The target is ribonuclease D, a bacterial enzyme that trims RNA from its 3′ end. The site on it combines an acidic pocket, a largely hydrophobic helical patch and the loops around them.

Target sequence, which may cover only one domain: MAASPAPDAIHFHRGDLPAEVTFTGAVAVDTETMGLNPHRDRLCLVQLSGGDGHAHLVQVPAGVTAADCPNLVRVLTDPTLPKLMHFARFDVAILQHTLGITVAPNICTKIASKLVRTYTDRHGLAHLCRELLGVELSKQQQSSDWGAPELTPEQRAYAASDVLYLHALWAKLEALLHRENRRELAQACYDFLPTRARLDILGYVDPDIFAHRAA

Starting binder, a nanobody of 125 residues: QVQLQESGGGTVQPGGSLKLSCSAAPESARSLFSMGWFRQAPGQEREFVAGINLPKERIYYADSVKGRFTISRDNAMNAVYLQMNSVKAEDTAVYYCAASKRFSFFGGPESFQYWGQGTQVTVSS

Modelled complex:
């Protein structure tokens, strides 16, 4: 299976998601940031997919607020629509920090993988897609300027690919959670994600507040 | 707790190439959220060069080095590399490997808990 989506399946939006774009079931979400620059680091892009082979890429400006992107906020805060993410801890935190919202309910494919694939410590998105779906994701745009005014077709394809396979990946992992009787445990972990994000922003990471050790 | 060992520094001509390495013990590396490189020239503040957010597998570069430097890692060896190409006189500095167990979106030197001793890179004409 090719890792690059067709160009007509990628929908680029500046500022906000169009009001007519809606999702049912669950919406796959990912983010891109300008990281590790203390004066300019920010959320740059929010990627969304309904699992239908299409991706919506919402480019947000520096200093964006919830008032600037009401349709995106409606999706991210919709209590009837699970937000499906890989390593949701990061994306929930940056979205909540930037927009001042609570992102919920959530599903995290990395948490699910850790709960049912205890024989390995390999839980990265690319590894899971290869092992469970037979899909090879490209790493070519890992180091990219996501703050650029114009994103290249290659950047757009890369950003889209991180959301296009999450529904299929989730289906595999959910079946394993069911088989191993881990659904309720997983759900409790997902429900904690908004609180975990607040703890991360407040600096309760090392030591972790659940750890038993002197700091 | 986390000990970082840099290597690879030295003298290089303008336009040349040099590769820096940084390793951490495997046990220490399991809990890291980020690794990266900073540099400090005489009389200047320590500045970010390149970094990797390990759980998200995202790579970041300072504008001054983008396109010339490449950061990479070897998952098997728990090592991070900085390939420096097309070097300029302004790249002369002590290069420090840095790492953090703290969750962070954004980073300057204050976001990193662990530092190597530094390795000198000198670009001489």
């Amino acid at each position: 299976m090719a890792a690059s989506p067709a160009p007509d399946a990628i929908h680029f939006h500046r500022g906000d998601l169009p009001a007519e774009v809606t999702f049912t079931g669950a919406v796959a979400v990912d983010t891109e940031t300008m990281g590790l620059n203390p004066h300019r680091d920010r959320l740059c892009l929010v990627q969304l997919s309904g699992g239908d082979g299409h991706a919506h890429l919402v480019q947000v400006p520096a200093g964006v607020t919830a008032a600037d992107c009401p349709n995106l906020v409606r999706v991210l805060t919709d209590p009837t629509l699970p937000k499906l993410m890989h390593f949701a801890r990061f994306d929930v935190a940056i979205l909540q920090h930037t927009l001042g919202i609570t992102v919920a309910p959530n599903i995290c494919t990395k948490i699910a993988s850790k709960l049912v694939r205890t024989y390995t410590d390999r839980h990265g998105l690319a590894h899971l897609c290869r092992e469970l779906l037979g899909v090879e994701l490209s790493k070519q745009q890992q180091s990219s300027d996501w703050g650029a005014p114009e994103l290249t077709p290659e950047q757009r394809a890369y950003a889209a690919s991180d959301v296009l396979y999450l529904h299929a990946l989730w289906a595999k992992l959910e079946a394993l959670l069911h088989r191993e009787n881990r659904r309720e445990l997983a759900q409790a972990c997902y429900d904690f994600l908004p609180t975990r994000a607040r703890l991360d922003i407040l600096g309760y990471v090392d030591p972790d507040i659940f750890a038993h050790r002197a700091a | 707790q986390v000990q970082l060992q840099e290597s690879g520094g030295g003298t290089v001509q303008p336009g040349g190439s040099l590769k820096l390495s940084c390793s951490a013990a495997p046990e220490s590396a399991r809990s890291l959220f980020s690794m990266g490189w900073f540099r400090q020239a005489p009389g200047q503040e320590r500045e970010f060069v390149a970094g990797i957010n390990l759980p998200k597998e995202r790579i970041y570069y300072a504008d001054s080095v983008k396109g010339r430097f490449t950061i990479s890692r070897d998952n098997a060896m728990n090592a991070v590399y900085l390939q420096m190409n097309s070097v300029k006189a302004e790249d002369t500095a002590v290069y420090y490997c840095a790492a953090s167990k703290r969750f962070s979106f954004f980073g300057g030197p204050e976001s990193f808990q662990y530092w190597g001793q530094g390795t000198q890179v000198t670009v001489s004409s």

All structures and effects on binding here are computed, not measured. Residues are numbered sequentially along each chain, not by an antibody scheme. Each round alters the parent sequence, meaning the best design so far.

Round 1 pairs Y60->Q in the binder's CDR2 loop with R102->F in CDR3. Y60 hydrogen-bonds to target T33 and lies against M34, G35 and L36, while R102 only grazes target V205 and D206. For binding, is this variant an upgrade or a downgrade?

Prediction: A large downgrade, so the parent sequence stays. The variant has no reliable pose. Losing the tyrosine ring against the target loop is a plausible cause, but the two substitutions cannot be separated.

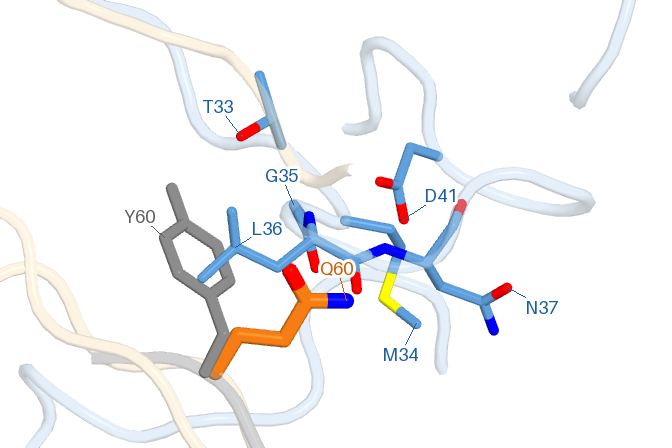
Y60->Q is overlaid on the parent's pose near target T33 to N37 and D41, with the old side chain gray, the new one orange and target residues blue. Only one of the repeated predictions is pictured each time, with dashes for its possible hydrogen bonds; the text goes by what most predictions agree on, which may be fewer bonds.

Round 2 makes I59->V in CDR2 and G107->S in CDR3. I59 touches target Q142 and S143 and pairs its backbone with that of Q142, while the G107 backbone hydrogen-bonds to target D41. How do these substitutions alter the interaction?

Prediction: They leave it about the same, and neither is kept. V59 only brushes target Q142 and S143, and S107 lightly meets target L36, N37 and D41. Both hydrogen bonds disappear, which suggests that they contribute little.

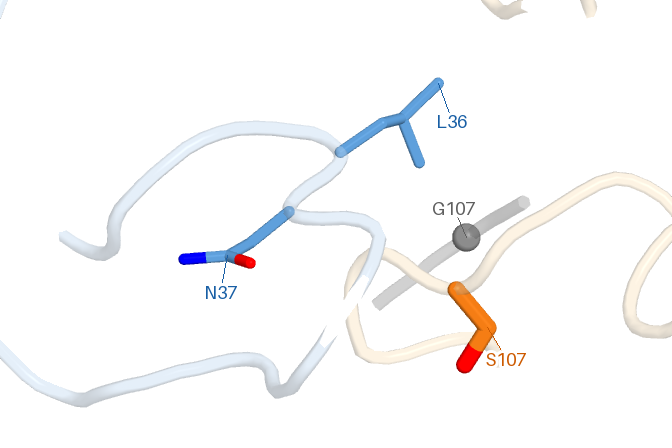
G107->S is shown beside target L36 and N37.

Round 3 tries I59->T and G107->N, again replacing the residues that meet target Q142, S143 and D41. Should you prioritize this variant when choosing binders to make?

Prediction: No, deprioritize it, as binding is expected to fall. Its placement on the target is uncertain, so contacts cannot show which substitution is responsible.

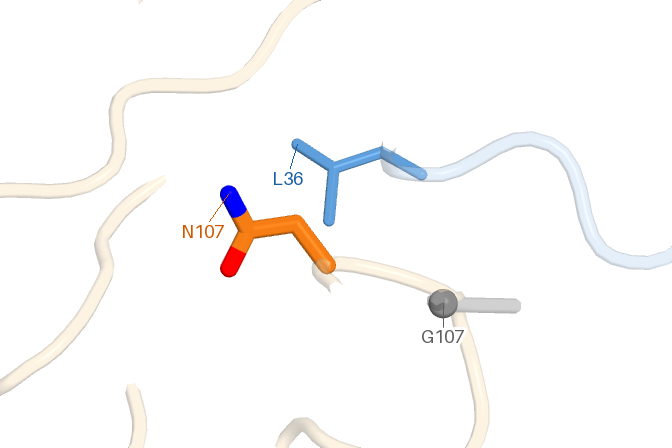
G107->N is overlaid on the parent's pose beside target L36.

Round 4 makes P55->D in CDR2, where the proline rests against target F87. Is this an upgrade or a downgrade?

Prediction: A downgrade, and it is dropped. No dependable pose emerges, but a charged aspartate is probably a poor partner for a phenyl ring, and removing proline may also loosen the loop.

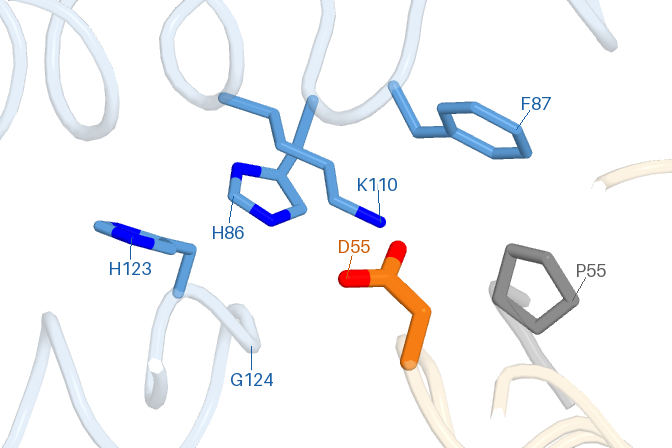
P55->D is shown with target H86, F87, K110, H123 and G124.

Round 5 combines R58->M and Y60->L in CDR2. R58 forms salt bridges with target D30, E32 and D162 in the acidic pocket and hydrogen-bonds to Y158. Y60 lies along target T33 to L36. What happens to the interaction?

Prediction: It is greatly diminished, and the parent sequence stands. The variant cannot be placed with confidence. Removing a positive charge from among three carboxylates is probably costly, though losing the tyrosine may matter too.

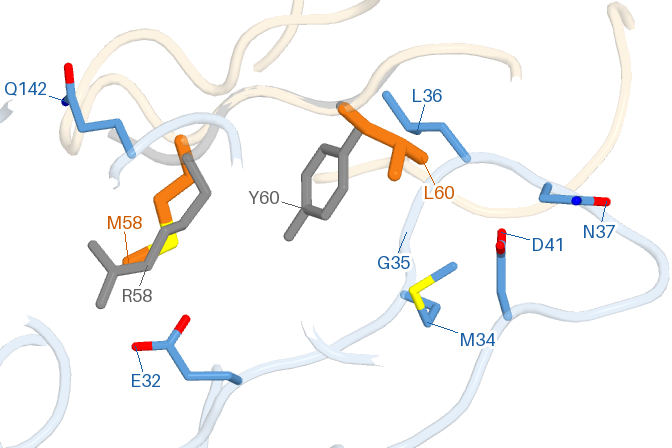
R58->M and Y60->L are overlaid on the parent's pose near target E32, M34, L36 and Q142.

Round 6 makes R58->K and F106->R. R58 occupies the acidic pocket, and F106 in CDR3 leans on target D41 and R42. Does this variant deserve priority?

Prediction: Yes, modelled binding rises, and it becomes the parent sequence. K58 keeps the salt bridges to target D30, E32 and D162 but not the contact with Y158. The R106 backbone takes over from G107 in bonding to target D41. Binder P55 and K56 gain hydrogen bonds to target K110 and H86 respectively, and binder F48 reaches target P38. CDR2 may sit better while keeping its charge, but either substitution could supply the gain.

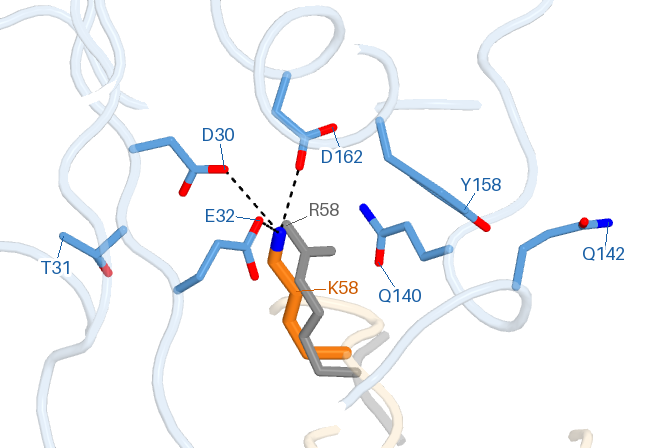
R58->K is shown among target D30, E32, Y158 and D162.

Round 7 makes F103->L in CDR3, where the ring sits against target F90, A93 and D200. Is that an upgrade or a downgrade?

Prediction: Neither, just a sideways move, and F103 stays. Leucine touches the same residues, suggesting that hydrophobic bulk matters more here than aromaticity.

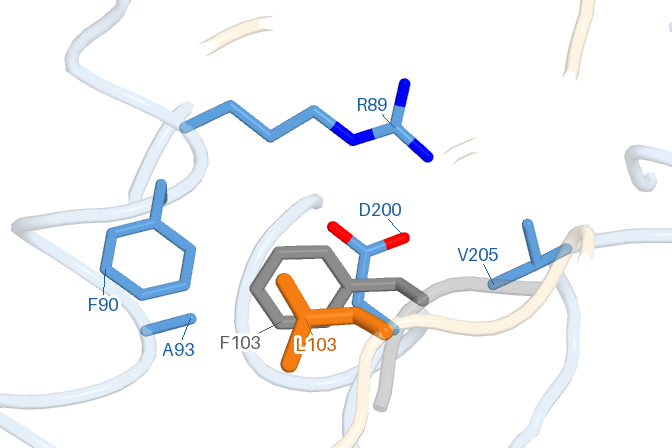
F103->L is shown with target R89, F90, A93, D200 and V205.

Round 8 joins Y60->R with K101->L. Y60 contacts target T33 to L36, and K101 in CDR3 touches target D206. How does the interaction change?

Prediction: It is diminished, and both substitutions are discarded. R60 forms a salt bridge with target E32, bonds to the T33 backbone and meets S144 and W146. L101 still touches target D206, but binder Q113 loses its hydrogen bond there. The new salt bridge apparently cannot offset losing the ring, the positive charge near D206, or both.

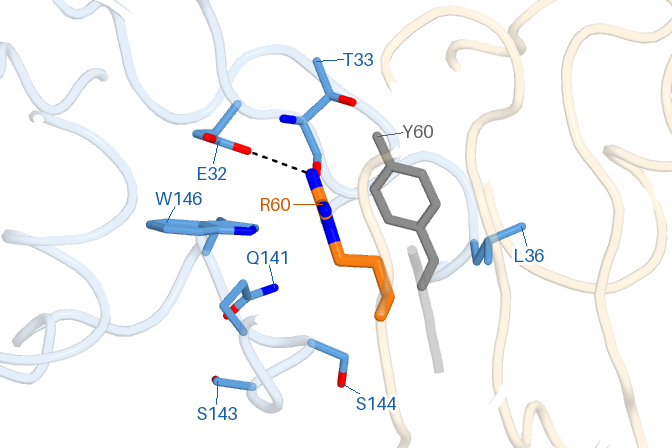
Y60->R is shown with target E32, T33, S144 and W146.

Round 9 makes G107->W. In this parent sequence, the glycine only skims target L36, N37, P38 and D41. Should you put this variant ahead of its parent?

Prediction: Yes, binding is expected to rise, and W107 is carried forward. It lies against target M34 and P38 and forms a backbone hydrogen bond with P38. Binder Y61, K66 and R106 gain contacts with target S144, S143 and H39 respectively, while binder F48 and Y60 leave target L36. The large ring probably fills space that glycine leaves empty.

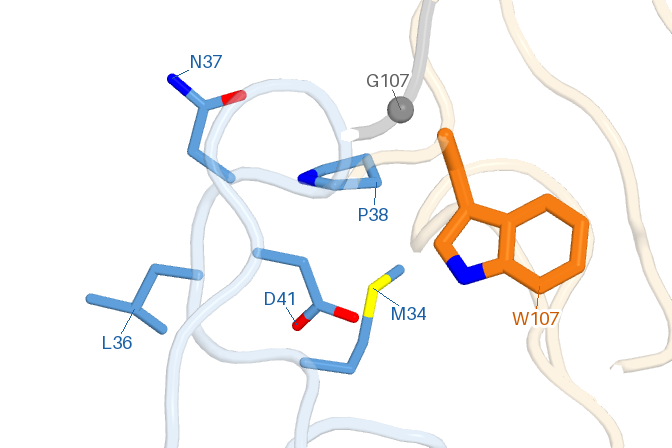
G107->W is shown with target M34, L36, N37, P38 and D41.

Round 10 combines I59->T with S104->I. I59 now rests on target Q140, while S104 in CDR3 has no steady partner on the target. Is the pair an upgrade or a downgrade?

Prediction: An upgrade, and both enter the parent sequence. T59 hydrogen-bonds to target Q140 through backbone and side chain, while I104 just grazes target F90. Binder K101 gains a salt bridge to target D206, and binder R102 and F103 reach target V205 and F87 respectively. A hydroxyl suits the glutamine, but I59->T is also part of the setback in round 3, so the gain may depend on context or on I104.

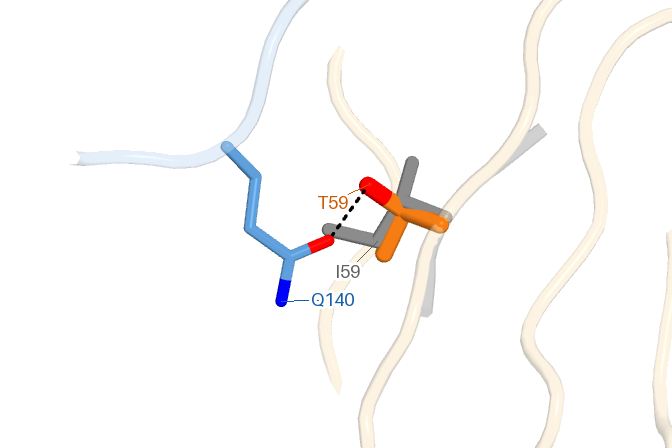
I59->T is shown beside target Q140.

Round 11 makes N53->D and F103->Y. N53 in CDR2 lightly touches target F90, and F103 nestles among target F87, R89, F90, A93 and D200. What does this do to the interaction?

Prediction: It is sharply diminished, and neither substitution is kept. With no trustworthy pose, the cause is uncertain. Both add polarity near the hydrophobic patch, where burying a charge or hydroxyl could be costly.

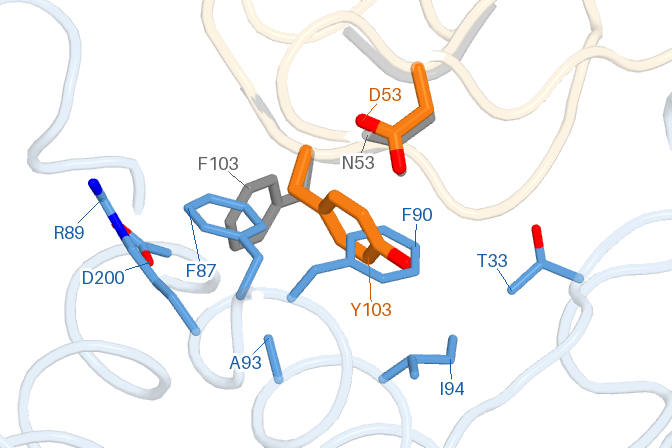
F103->Y and N53->D are overlaid on the parent's pose near target F87, R89, F90, A93 and D200.

Round 12 tries R106->W and Y114->F in CDR3. R106 lies against target H39, R40 and R42, despite sharing a positive charge with nearby R42. Y114 hydrogen-bonds to target D206. Is this variant one to prioritize?

Prediction: No, computed binding falls steeply, and the parent sequence stays. No convincing pose is found. Phenylalanine lacks the hydroxyl for bonding to target D206, and tryptophan may crowd the target loop, so either could be responsible.

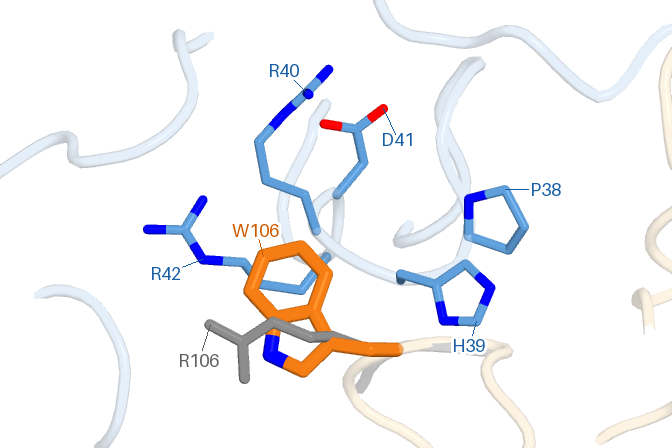
R106->W is overlaid on the parent's pose beside target P38 to R42.

Round 13 makes F105->H and G108->A in CDR3. F105 is surrounded by target R42, F90, A93, I94, H97 and I201, and G108 shares a backbone hydrogen bond with target P38. Is this an upgrade or a downgrade?

Prediction: A large downgrade, and the pair is dropped. The pose is unreliable, but histidine may be too polar for this hollow, or alanine may disturb a backbone shape that glycine allows.

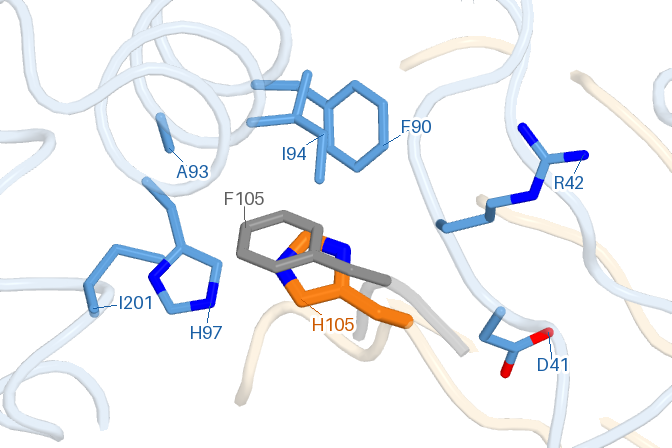
F105->H is shown among target R42, F90, A93, I94, H97 and I201.

Round 14 makes W107->L. The tryptophan lies against target M34, with its backbone bonded to that of target P38. How does the substitution alter the interaction?

Prediction: It is diminished, so W107 stays. Leucine still touches target M34 but lacks the bond to P38. Binder F48, F105 and R106 lose target M34, A93 and H39 respectively, although binder T59 gains a bond to target S143. The broad ring seems to support neighbouring contacts better than a smaller hydrophobic group does.

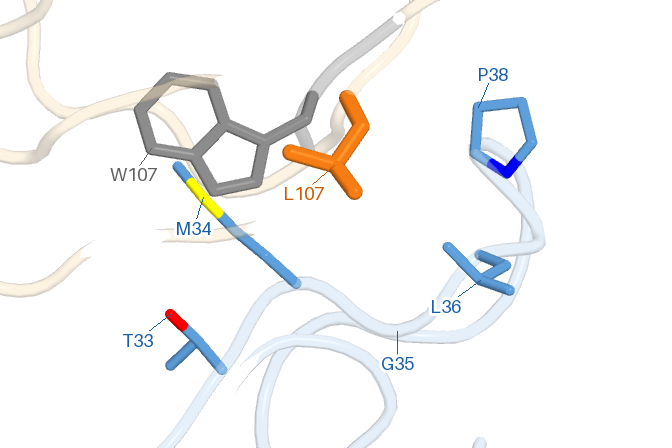
W107->L is shown with target T33 to L36 and P38.

Round 15 pairs F105->L with R106->S. F105 fills the hollow around target F90 and I94, and R106 runs along target H39, R40 and R42. Should you favor this variant?

Prediction: No, expected binding drops sharply, and it is set aside. L105 meets only target D41 and H97, and S106 makes glancing contact with target G35, P38 and R40. Binder F48 and Y60 lose target M34, and binder F103 loses target F87. The smaller side chains probably leave the interface underfilled, though their shares of the loss are unknown.

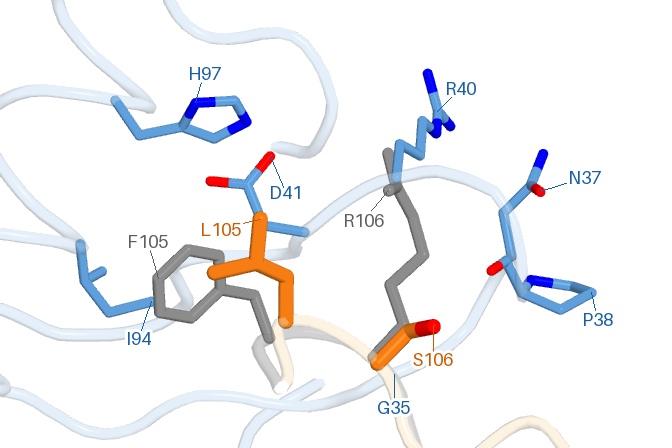
F105->L and R106->S are shown with target P38, R40, D41, I94 and H97.

Round 16 makes P55->G and K58->R. P55 rests on target F87 and bonds through its backbone to target K110. K58 bridges target D30, E32 and D162 and bonds to the T31 backbone. Is the variant an upgrade or a downgrade?

Prediction: A large downgrade, so the parent sequence stands. R58 reproduces the lysine's contacts, while G55 keeps target K110 but loses F87. Binder F48, Y61 and F105 also lose contacts. This hints that the proline matters, as in round 4, though a cost from arginine cannot be excluded.

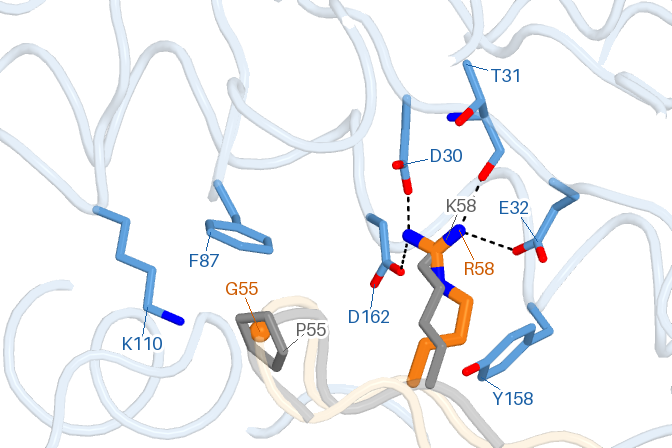
K58->R and P55->G are shown with target D30, E32, F87, K110 and D162.

The best design overall comes from round 10 and carries R58->K, I59->T, S104->I, F106->R and G107->W. It is predicted to bind far better than the start, with moderate confidence in its modelled interface.

Final sequence: QVQLQESGGGTVQPGGSLKLSCSAAPESARSLFSMGWFRQAPGQEREFVAGINLPKEKTYYADSVKGRFTISRDNAMNAVYLQMNSVKAEDTAVYYCAASKRFIFRWGPESFQYWGQGTQVTVSS

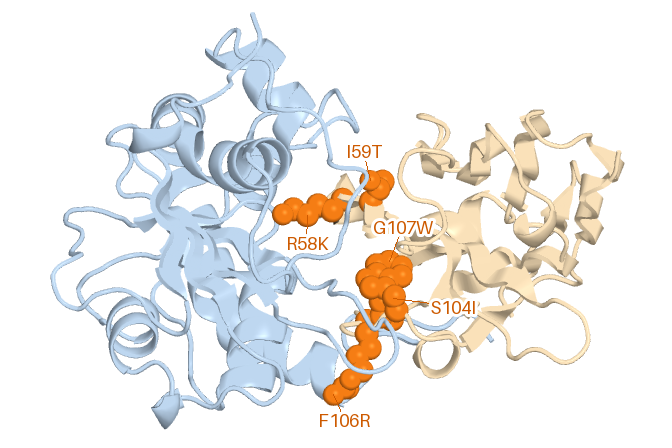
The final complex has the target in pale blue and the binder in pale orange, with side chains that differ from the start as orange spheres.

Against this target, the predictions favor positive charge in the acidic pocket, where binder K56 pairs with target D30 and D91, and binder K58 with target D30, E32 and D162. Nearby, the favored design has proline at 55 against target F87, threonine at 59 bonding to target Q140, and tyrosine at 60 against target M34.

In CDR3, they favor hydrophobic side chains on the patch around target F90: phenylalanine or leucine at 103, and phenylalanine at 105. Tryptophan at 107, against target M34, outperforms both glycine and leucine. Binder R106 and G108 hold the target's P38 to R42 loop, while binder K101 and Y114 offer a charge and a hydroxyl to target D206.

The predictions disfavor aspartate at binder position 55. Less certainly, because these substitutions come in pairs, they also argue against removing the charge at 58, replacing Y60, adding polarity at 53, 103 or 105, and shrinking 105 and 106.